Scientist: The target is a DUF6527 family protein from Flavobacteriaceae, possibly just one domain of it, and the binder is a nanobody. Both are numbered sequentially along the chain.

Target: MRALRNIIQNISTHFPWNRYTFRYVEDIPEYPARRILYIVGSIKSSWLLFFKCPCGCDKVIHLNLMEDESPRWSYTMIRNRVNIAPSIHRLKGCKSHFWIKKGRIIWCFH

Starting nanobody: EVQLVESGGGVVQPGGSLRLSCVASRIISRFRAMAWYRQTPGNQRDWLATIYVYGETYYADSVKGRFTVSRDNAKNTVYLQMNSLRPEDTALYYCRDGGSDYWGQGTLVTVSS

This is the structural model for those sequences.
């Protein structure tokens, strides 16, 4: 199932309307929507990136932005499109591995 | 207002175990990340472990394999199981509600022979 989902997700990420949108929120949403990247905190003091896994497994991903905790990610906004570094590699569950560049999912196949 | 209360600290011999608890005073933020830190006098707080709302966990290298963080969302409680304790683990242990400046008052752990 994971391989099929990865193929389907890879196809969908090549279309121009399949980007992740983003939303600034104060708290982790109780009912997160698919394909929305939540930037949790304030614009100057964001501490977490939170979103549903792009593979379709309905699991959520937490990316720590705080410097005093590990691992740590960062994001940039260029032309209202989010870029996240480094890549996201889930070590459990679906084990998805991808980048987010210009709001699009770029899969890393193994 | 959220209050965090740590408990379970005490005196233990090297190689021993302790289980710390962190209880939030109300159930409005079961969905936040919860973290454990520790502090010795004159030093900054050191991050130890984080558990996210759906159970993902991360550990500092200094405690990986010896400490386990877990949560019971029904009780609004986070635990830190500490095994194979060493004298350098002696510290005041704090829990933190992720991304906020809300901290508990701490619980003291002393590891000495």
């Amino acid at each position: 199932m994971r391989a099929l989902r990865n193929i389907i997700q890879n196809i969908s990420t090549h279309f121009p309307w399949n980007r992740y949108t983003f939303r600034y929120v104060e708290d982790i949403p109780e009912y997160p929507a698919r394909r929305i990247l939540y930037i949790v905190g304030s614009i100057k003091s964001s501490w977490l990136l939170f979103f549903k896994c792009p593979c379709g497994c309905d699991k959520v991903i937490h990316l720590n932005l705080m410097e005093d905790e590990s691992p740590r990610w960062s994001y940039t906004m260029i032309r209202n499109r989010v870029n996240i570094a480094p890549s996201i590699h889930r070590l459990k569950g679906c084990k998805s591995h991808f980048w987010i560049k210009k709001g699009r999912i770029i899969w890393c196949f193994h | 207002e959220v209050q965090l209360v740590e408990s379970g600290g005490g005196v233990v011999q090297p190689g021993g175990s302790l289980r710390l608890s962190c209880v939030a005073s109300r159930i409005i933020s079961r969905f936040r990340a919860m973290a454990w830190y520790r502090q010795t006098p004159g030093n900054q707080r050191d991050w130890l472990a984080t558990i996210y709302v759906y159970g993902e966990t991360y550990y500092a290298d200094s405690v990986k394999g010896r400490f386990t963080v877990s949560r019971d969302n029904a009780k609004n409680t986070v635990y830190l199981q500490m095994n194979s304790l060493r004298p350098e683990d002696t510290a005041l242990y704090y829990c933190r509600d992720g991304g906020s400046d809300y901290w508990g008052q701490g619980t003291l752990v002393t590891v000495s022979s």

What is the site like?

Colleague: It combines strands bearing target W47, L48, F50, V60 and H62 with loops bearing the acidic D27, D68 and E69. Every structure and outcome here comes from computation, with no assay behind it.

Scientist: Is complex formation favoured by the binder swaps A35I/Y52H?

Colleague: It is predicted to be strongly disfavoured. A35 in CDR1 grazes target E69, while Y52 in CDR2 rests against target L48 and H62. The variant has no reliable placement, and either the added bulk or the smaller ring could be responsible.

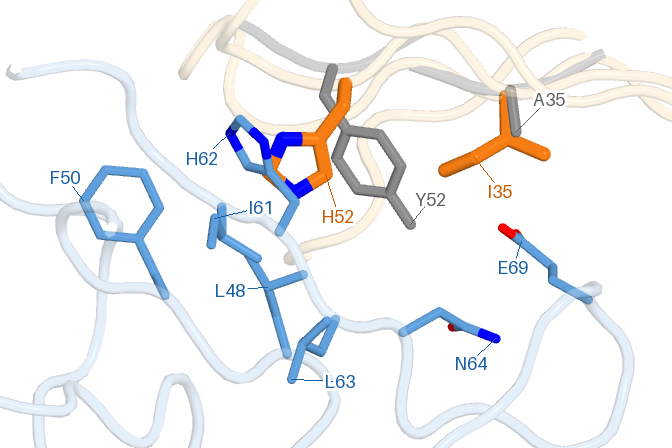
A35I/Y52H overlaid on the earlier pose near target L48, H62 and E69, with old side chains gray, new ones orange and target residues blue. In every panel, a dashed line is a polar contact in that particular model; the description keeps to bonds found in a majority of the models.

Scientist: How does predicted affinity change with Y52T/G98V?

Colleague: It falls steeply, and no dependable pose emerges. Threonine removes the ring lying on target L48 and H62, while valine adds bulk where CDR3 skims target W47.

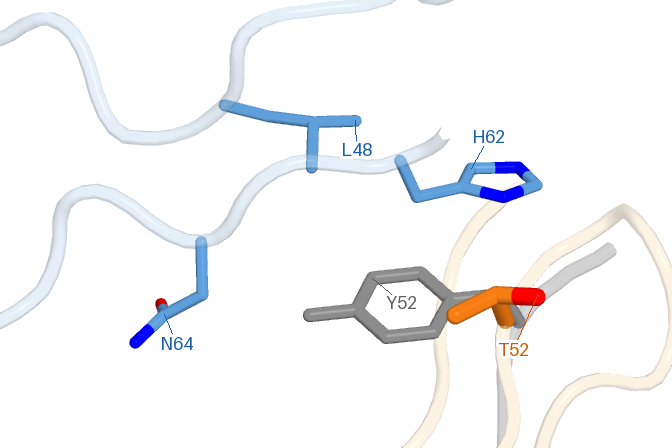
Y52T overlaid on the earlier pose, beside target L48, H62 and N64.

Scientist: Is Y52H/V53L/Y54S a tighter or looser binder?

Colleague: Much looser, by prediction, with no trustworthy pose. Binder V53 only brushes target H62, but Y54 covers target F50, V60 and H62. Shrinking both CDR2 tyrosines plausibly gives up too much hydrophobic contact.

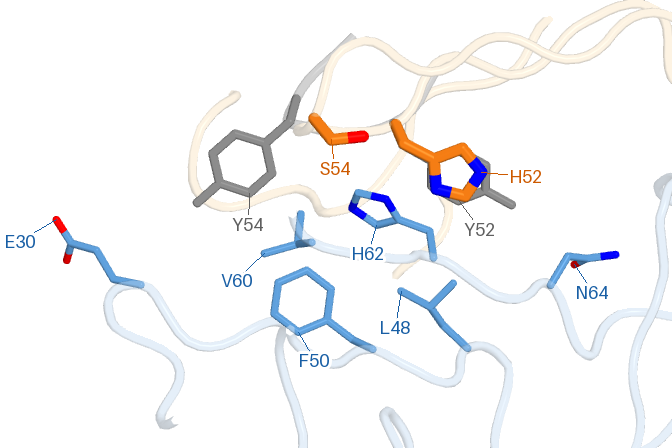
Y52H and Y54S overlaid on the earlier pose, near target L48, F50, V60 and H62.

Scientist: Does G99P favour the complex?

Colleague: Yes, in the prediction, and it replaces the starting design as the reference, our best so far. In CDR3, glycine hardly reaches target W47 and M66, whereas proline sits against W47. Proline suits an aromatic face and may also stiffen the loop.

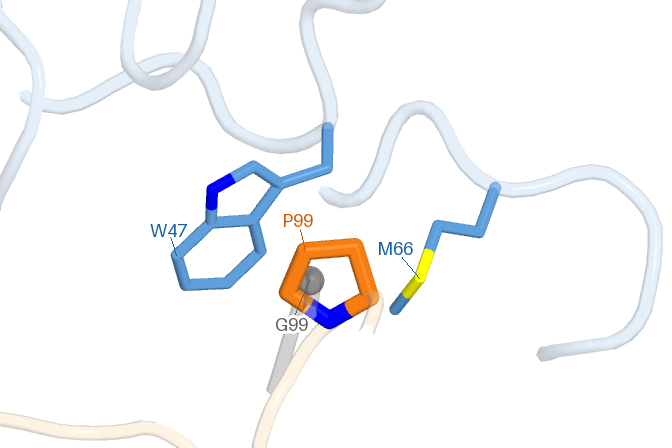
G99P beside target W47 and M66.

Scientist: What does Y54F/Y58R do to affinity?

Colleague: Predicted affinity rises, so both swaps are kept. Binder F54 retains target F50, V60 and H62 and adds I28 and P32, a greasy patch that may suit a ring without a hydroxyl. Also in CDR2, R58 trades contact with target P71 for W73 and a hydrogen bond to the H62 backbone, while binder E56 settles against H62. The credit can't be divided.

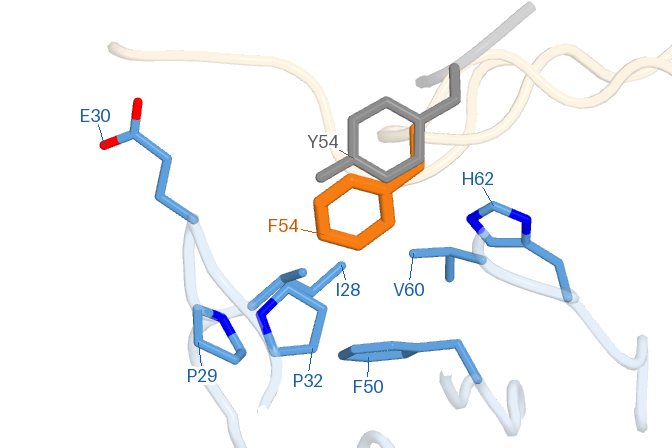
Y54F among target I28, P32, F50, V60 and H62.

Scientist: Is Y52I/E56L/P99Y tighter or looser than the reference?

Colleague: It is predicted to be far looser, with no credible pose. Leucine cannot make the hydrogen bonds from binder E56 to target H62 and its backbone. The ring at binder 52 and the proline against target W47 also go.

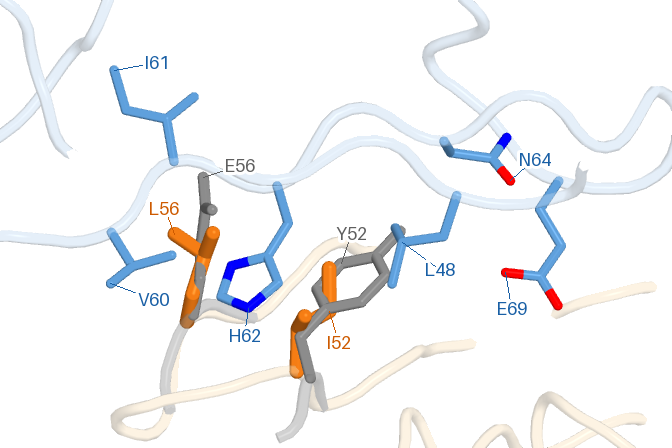
E56L and Y52I overlaid on the earlier pose, near target L48, H62 and N64.

Scientist: Is binding favoured by R30V/A33L/G98Y?

Colleague: It is heavily disfavoured in the model. In CDR1, V30 loses arginine's faint contact with target I28, P29 and E30, and L33 meets target W47 as alanine does. Y98 lies against target W47 and M66 and hydrogen bonds to E69. However, binder Y37 stops nestling against target E69, and binder E56 loses part of its hold on H62. The bulk may displace existing contacts.

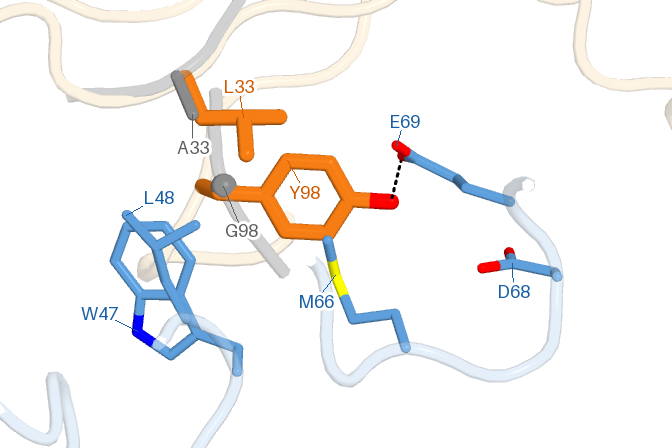
G98Y and A33L near target W47, M66 and E69.

Scientist: How does affinity respond to R30H/R58G/R96Y?

Colleague: The predicted drop is large, and the pose is uncertain. Binder R30 is peripheral, but R58 bonds to the target H62 backbone and R96 in CDR3 forms a salt bridge with target D68. Neither glycine nor tyrosine offers that chemistry.

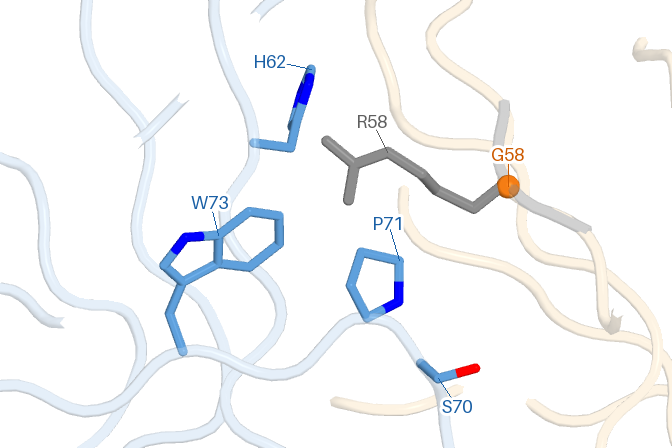
R58G overlaid on the earlier pose, near target H62, P71 and W73.

Scientist: Does Y52F/F54Y bind more tightly or more loosely?

Colleague: Far more loosely, as modelled. Binder F52 still meets target L48 and H62. Y54 hydrogen bonds to the backbone of target P29 and E30 but loses P32. Binder R32 gains a salt bridge to target D27, yet binder E56 loosens on target H62 and R58 leaves W73. The new polar bonds apparently don't compensate.

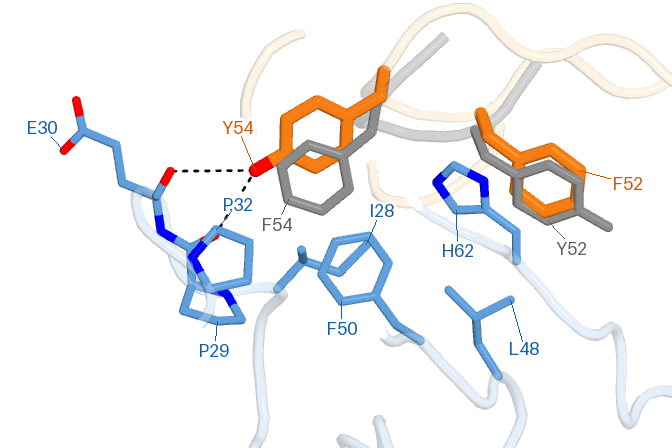
Y52F/F54Y among target P29, E30, P32, L48 and H62.

Scientist: Does Y52F alone favour the complex?

Colleague: The prediction strongly disfavours it, leaving no reliable pose. Only a hydroxyl is removed, so it seems to matter. The contacts don't explain why, since binder Y52 shows no hydrogen bond to the target.

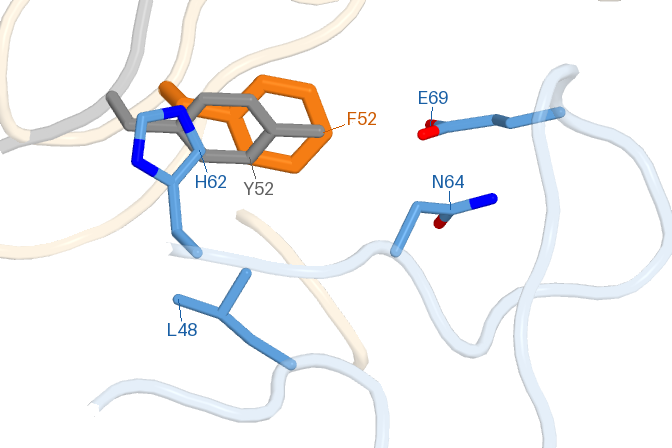
Y52F near target L48, H62, N64 and E69.

Scientist: What happens to affinity with G98V alone?

Colleague: It is predicted to fall sharply. Valine presses on target W47 and M66, which glycine only skims, but binder Y37 loses its packing with target E69 and binder F54 loses P32. A side chain here probably nudges the nanobody out of register.

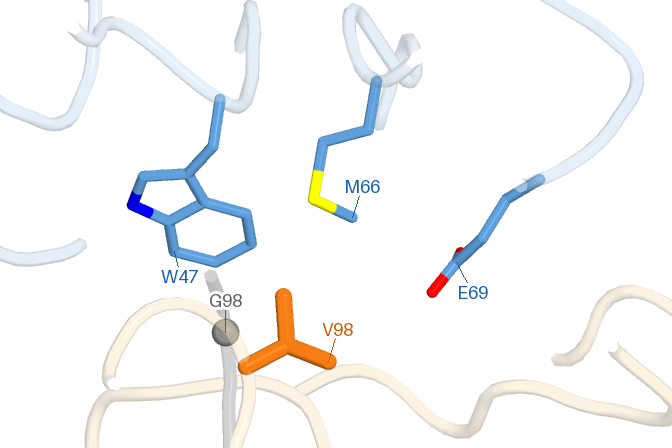
G98V beside target W47, M66 and E69.

Scientist: Is T50R tighter or looser?

Colleague: It is expected to be much looser, with no convincing pose. Binder T50 in CDR2 hydrogen bonds to target E69. Arginine complements that charge but is probably too long for a spot shared with binder framework residues Y37 and W47.

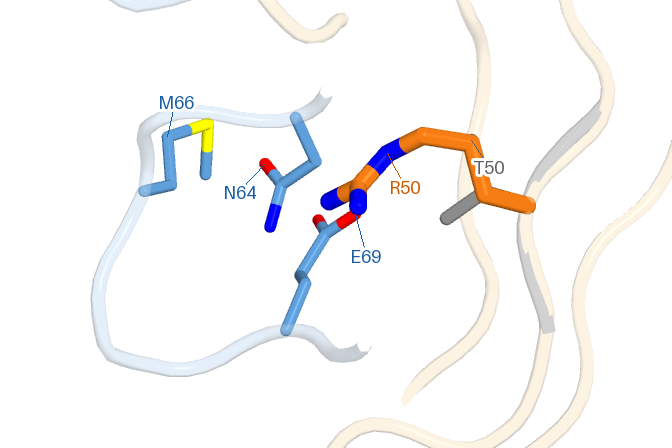
T50R overlaid on the earlier pose, near target N64, M66 and E69.

Scientist: Is complex formation helped by F54Y/R58F/P99G?

Colleague: It is strongly disfavoured in the prediction. Binder Y54 bonds to the target P29 and E30 backbone but gives up I28 and P32. F58 touches target P71 instead of H62 and W73, and G99 scarcely reaches target W47. These swaps largely undo the earlier gains.

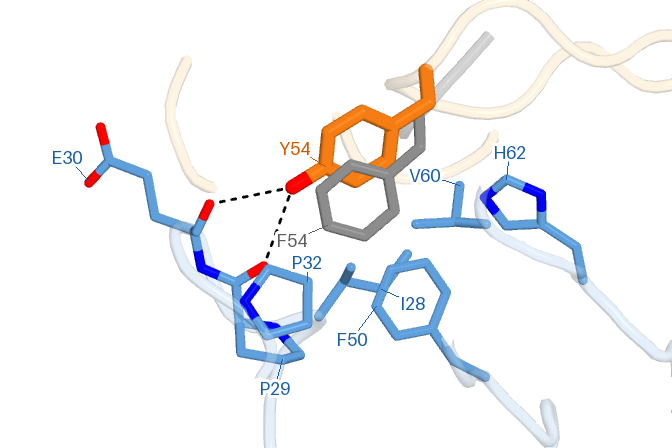
F54Y near target I28, P29, E30, P32 and F50.

Scientist: How does R30Q/R58K/R96K change affinity?

Colleague: Computed affinity plunges, and the pose is unresolved. The lysines keep their positive charge but may not reproduce arginine's reach and bonding geometry at target H62 and D68. The swap at the peripheral binder position 30 could contribute too.

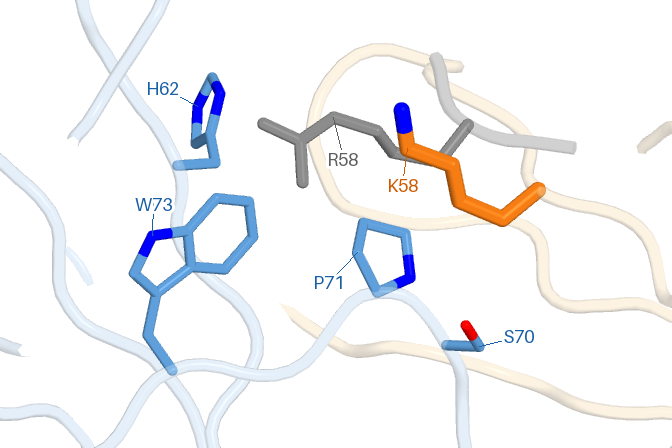
R58K near target H62, S70, P71 and W73.

Scientist: Is R58E tighter or looser than the reference?

Colleague: Looser, according to the model. Glutamate touches target P71, abandoning W73 and the H62 backbone, whose carbonyl needs a hydrogen bond donor. Binder E56 also loses its packing on target H62, though binder R32 gains a salt bridge to D27. Acidic neighbours may make a negative charge unwelcome.

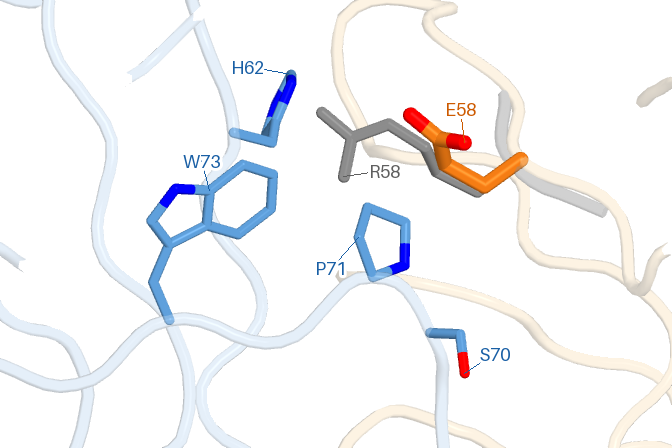
R58E near target H62, S70, P71 and W73.

Scientist: Does F31I/R32Y/R58N favour the complex?

Colleague: It does, by prediction, and becomes the reference. In CDR1, R32 touches target I28 and W47. Y32 keeps those, adds V40, L48 and F50, and lies along E26 and D27, hydrogen bonding to their backbone. Tyrosine suits such a hydrophobic pocket with a polar edge. Binder I31 grazes target I28, where phenylalanine makes no lasting contact. N58 gives up arginine's contacts and merely brushes target S70 and P71, and binder Y37 loses packing on D68. Y32 is the likeliest contributor, though it isn't isolated.

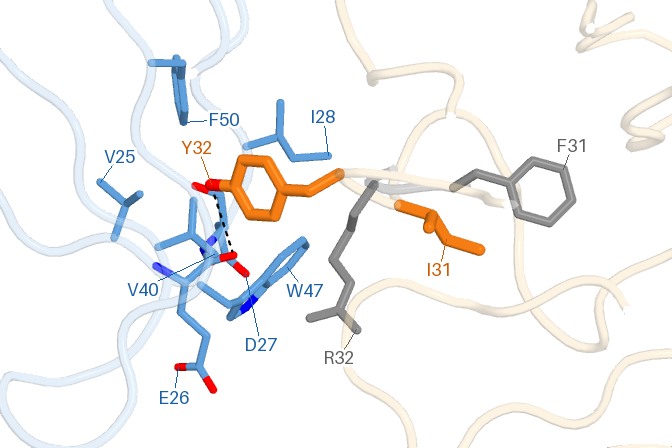
R32Y and F31I near target E26, D27, I28, V40, W47 and F50.

Scientist: What does F54L/P99L do to affinity?

Colleague: Predicted affinity drops greatly, with no dependable pose. Leucine stays hydrophobic, but may match neither the flat F54 ring across target I28, P32, F50, V60 and H62 nor the rigid P99 against target W47.

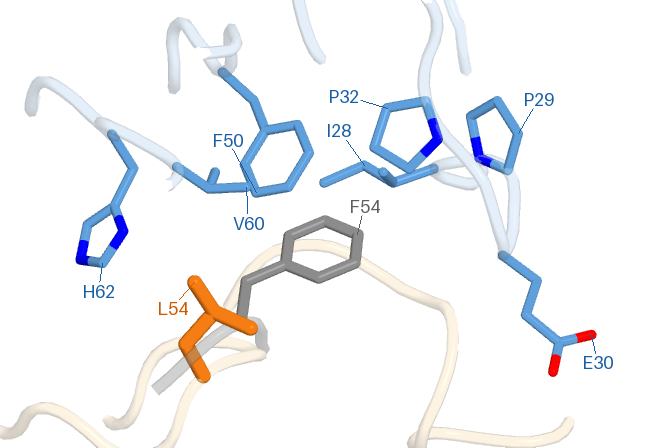
F54L overlaid on the earlier pose, among target I28, P32, F50, V60 and H62.

Scientist: Which design is best overall?

Colleague: The one carrying F31I/R32Y/Y54F/R58N/G99P, where position 58 begins as tyrosine. It has a confidently modelled interface and is predicted to bind far better than the start.

Final nanobody: EVQLVESGGGVVQPGGSLRLSCVASRIISRIYAMAWYRQTPGNQRDWLATIYVFGETNYADSVKGRFTVSRDNAKNTVYLQMNSLRPEDTALYYCRDGPSDYWGQGTLVTVSS

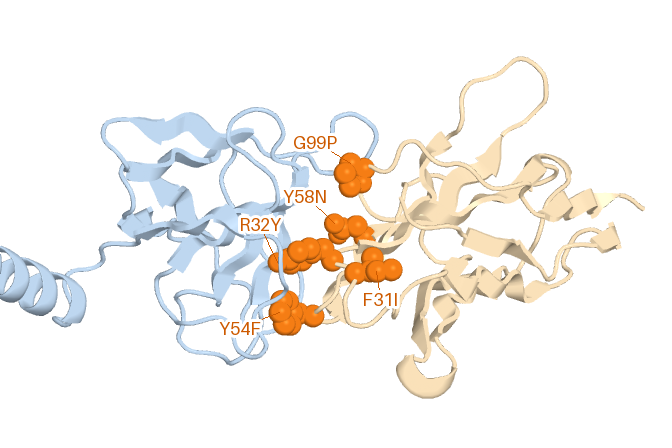
The final complex, with the target pale blue, the binder pale orange and side chains that differ from the start as orange spheres.

Scientist: So what does this target want from a binder?

Colleague: The predictions favour aromatic rings on its hydrophobic strands: binder Y32 in the pocket by target V40 and F50, Y52 with its hydroxyl over L48 and H62, and F54 reaching I28 and P32. Target W47 suits compact neighbours, namely binder A33, G98 and P99.

The favoured polar partners are binder Y37, W47 and T50 for target E69, binder R96 with Y37 for D68, and binder E56 for H62. Binder 58 can be arginine or asparagine in a favoured design, but glutamate fares worse.

The predictions argue against replacing Y52, putting arginine at 50 or adding bulk at 98, and against new contacts that cost the established ones.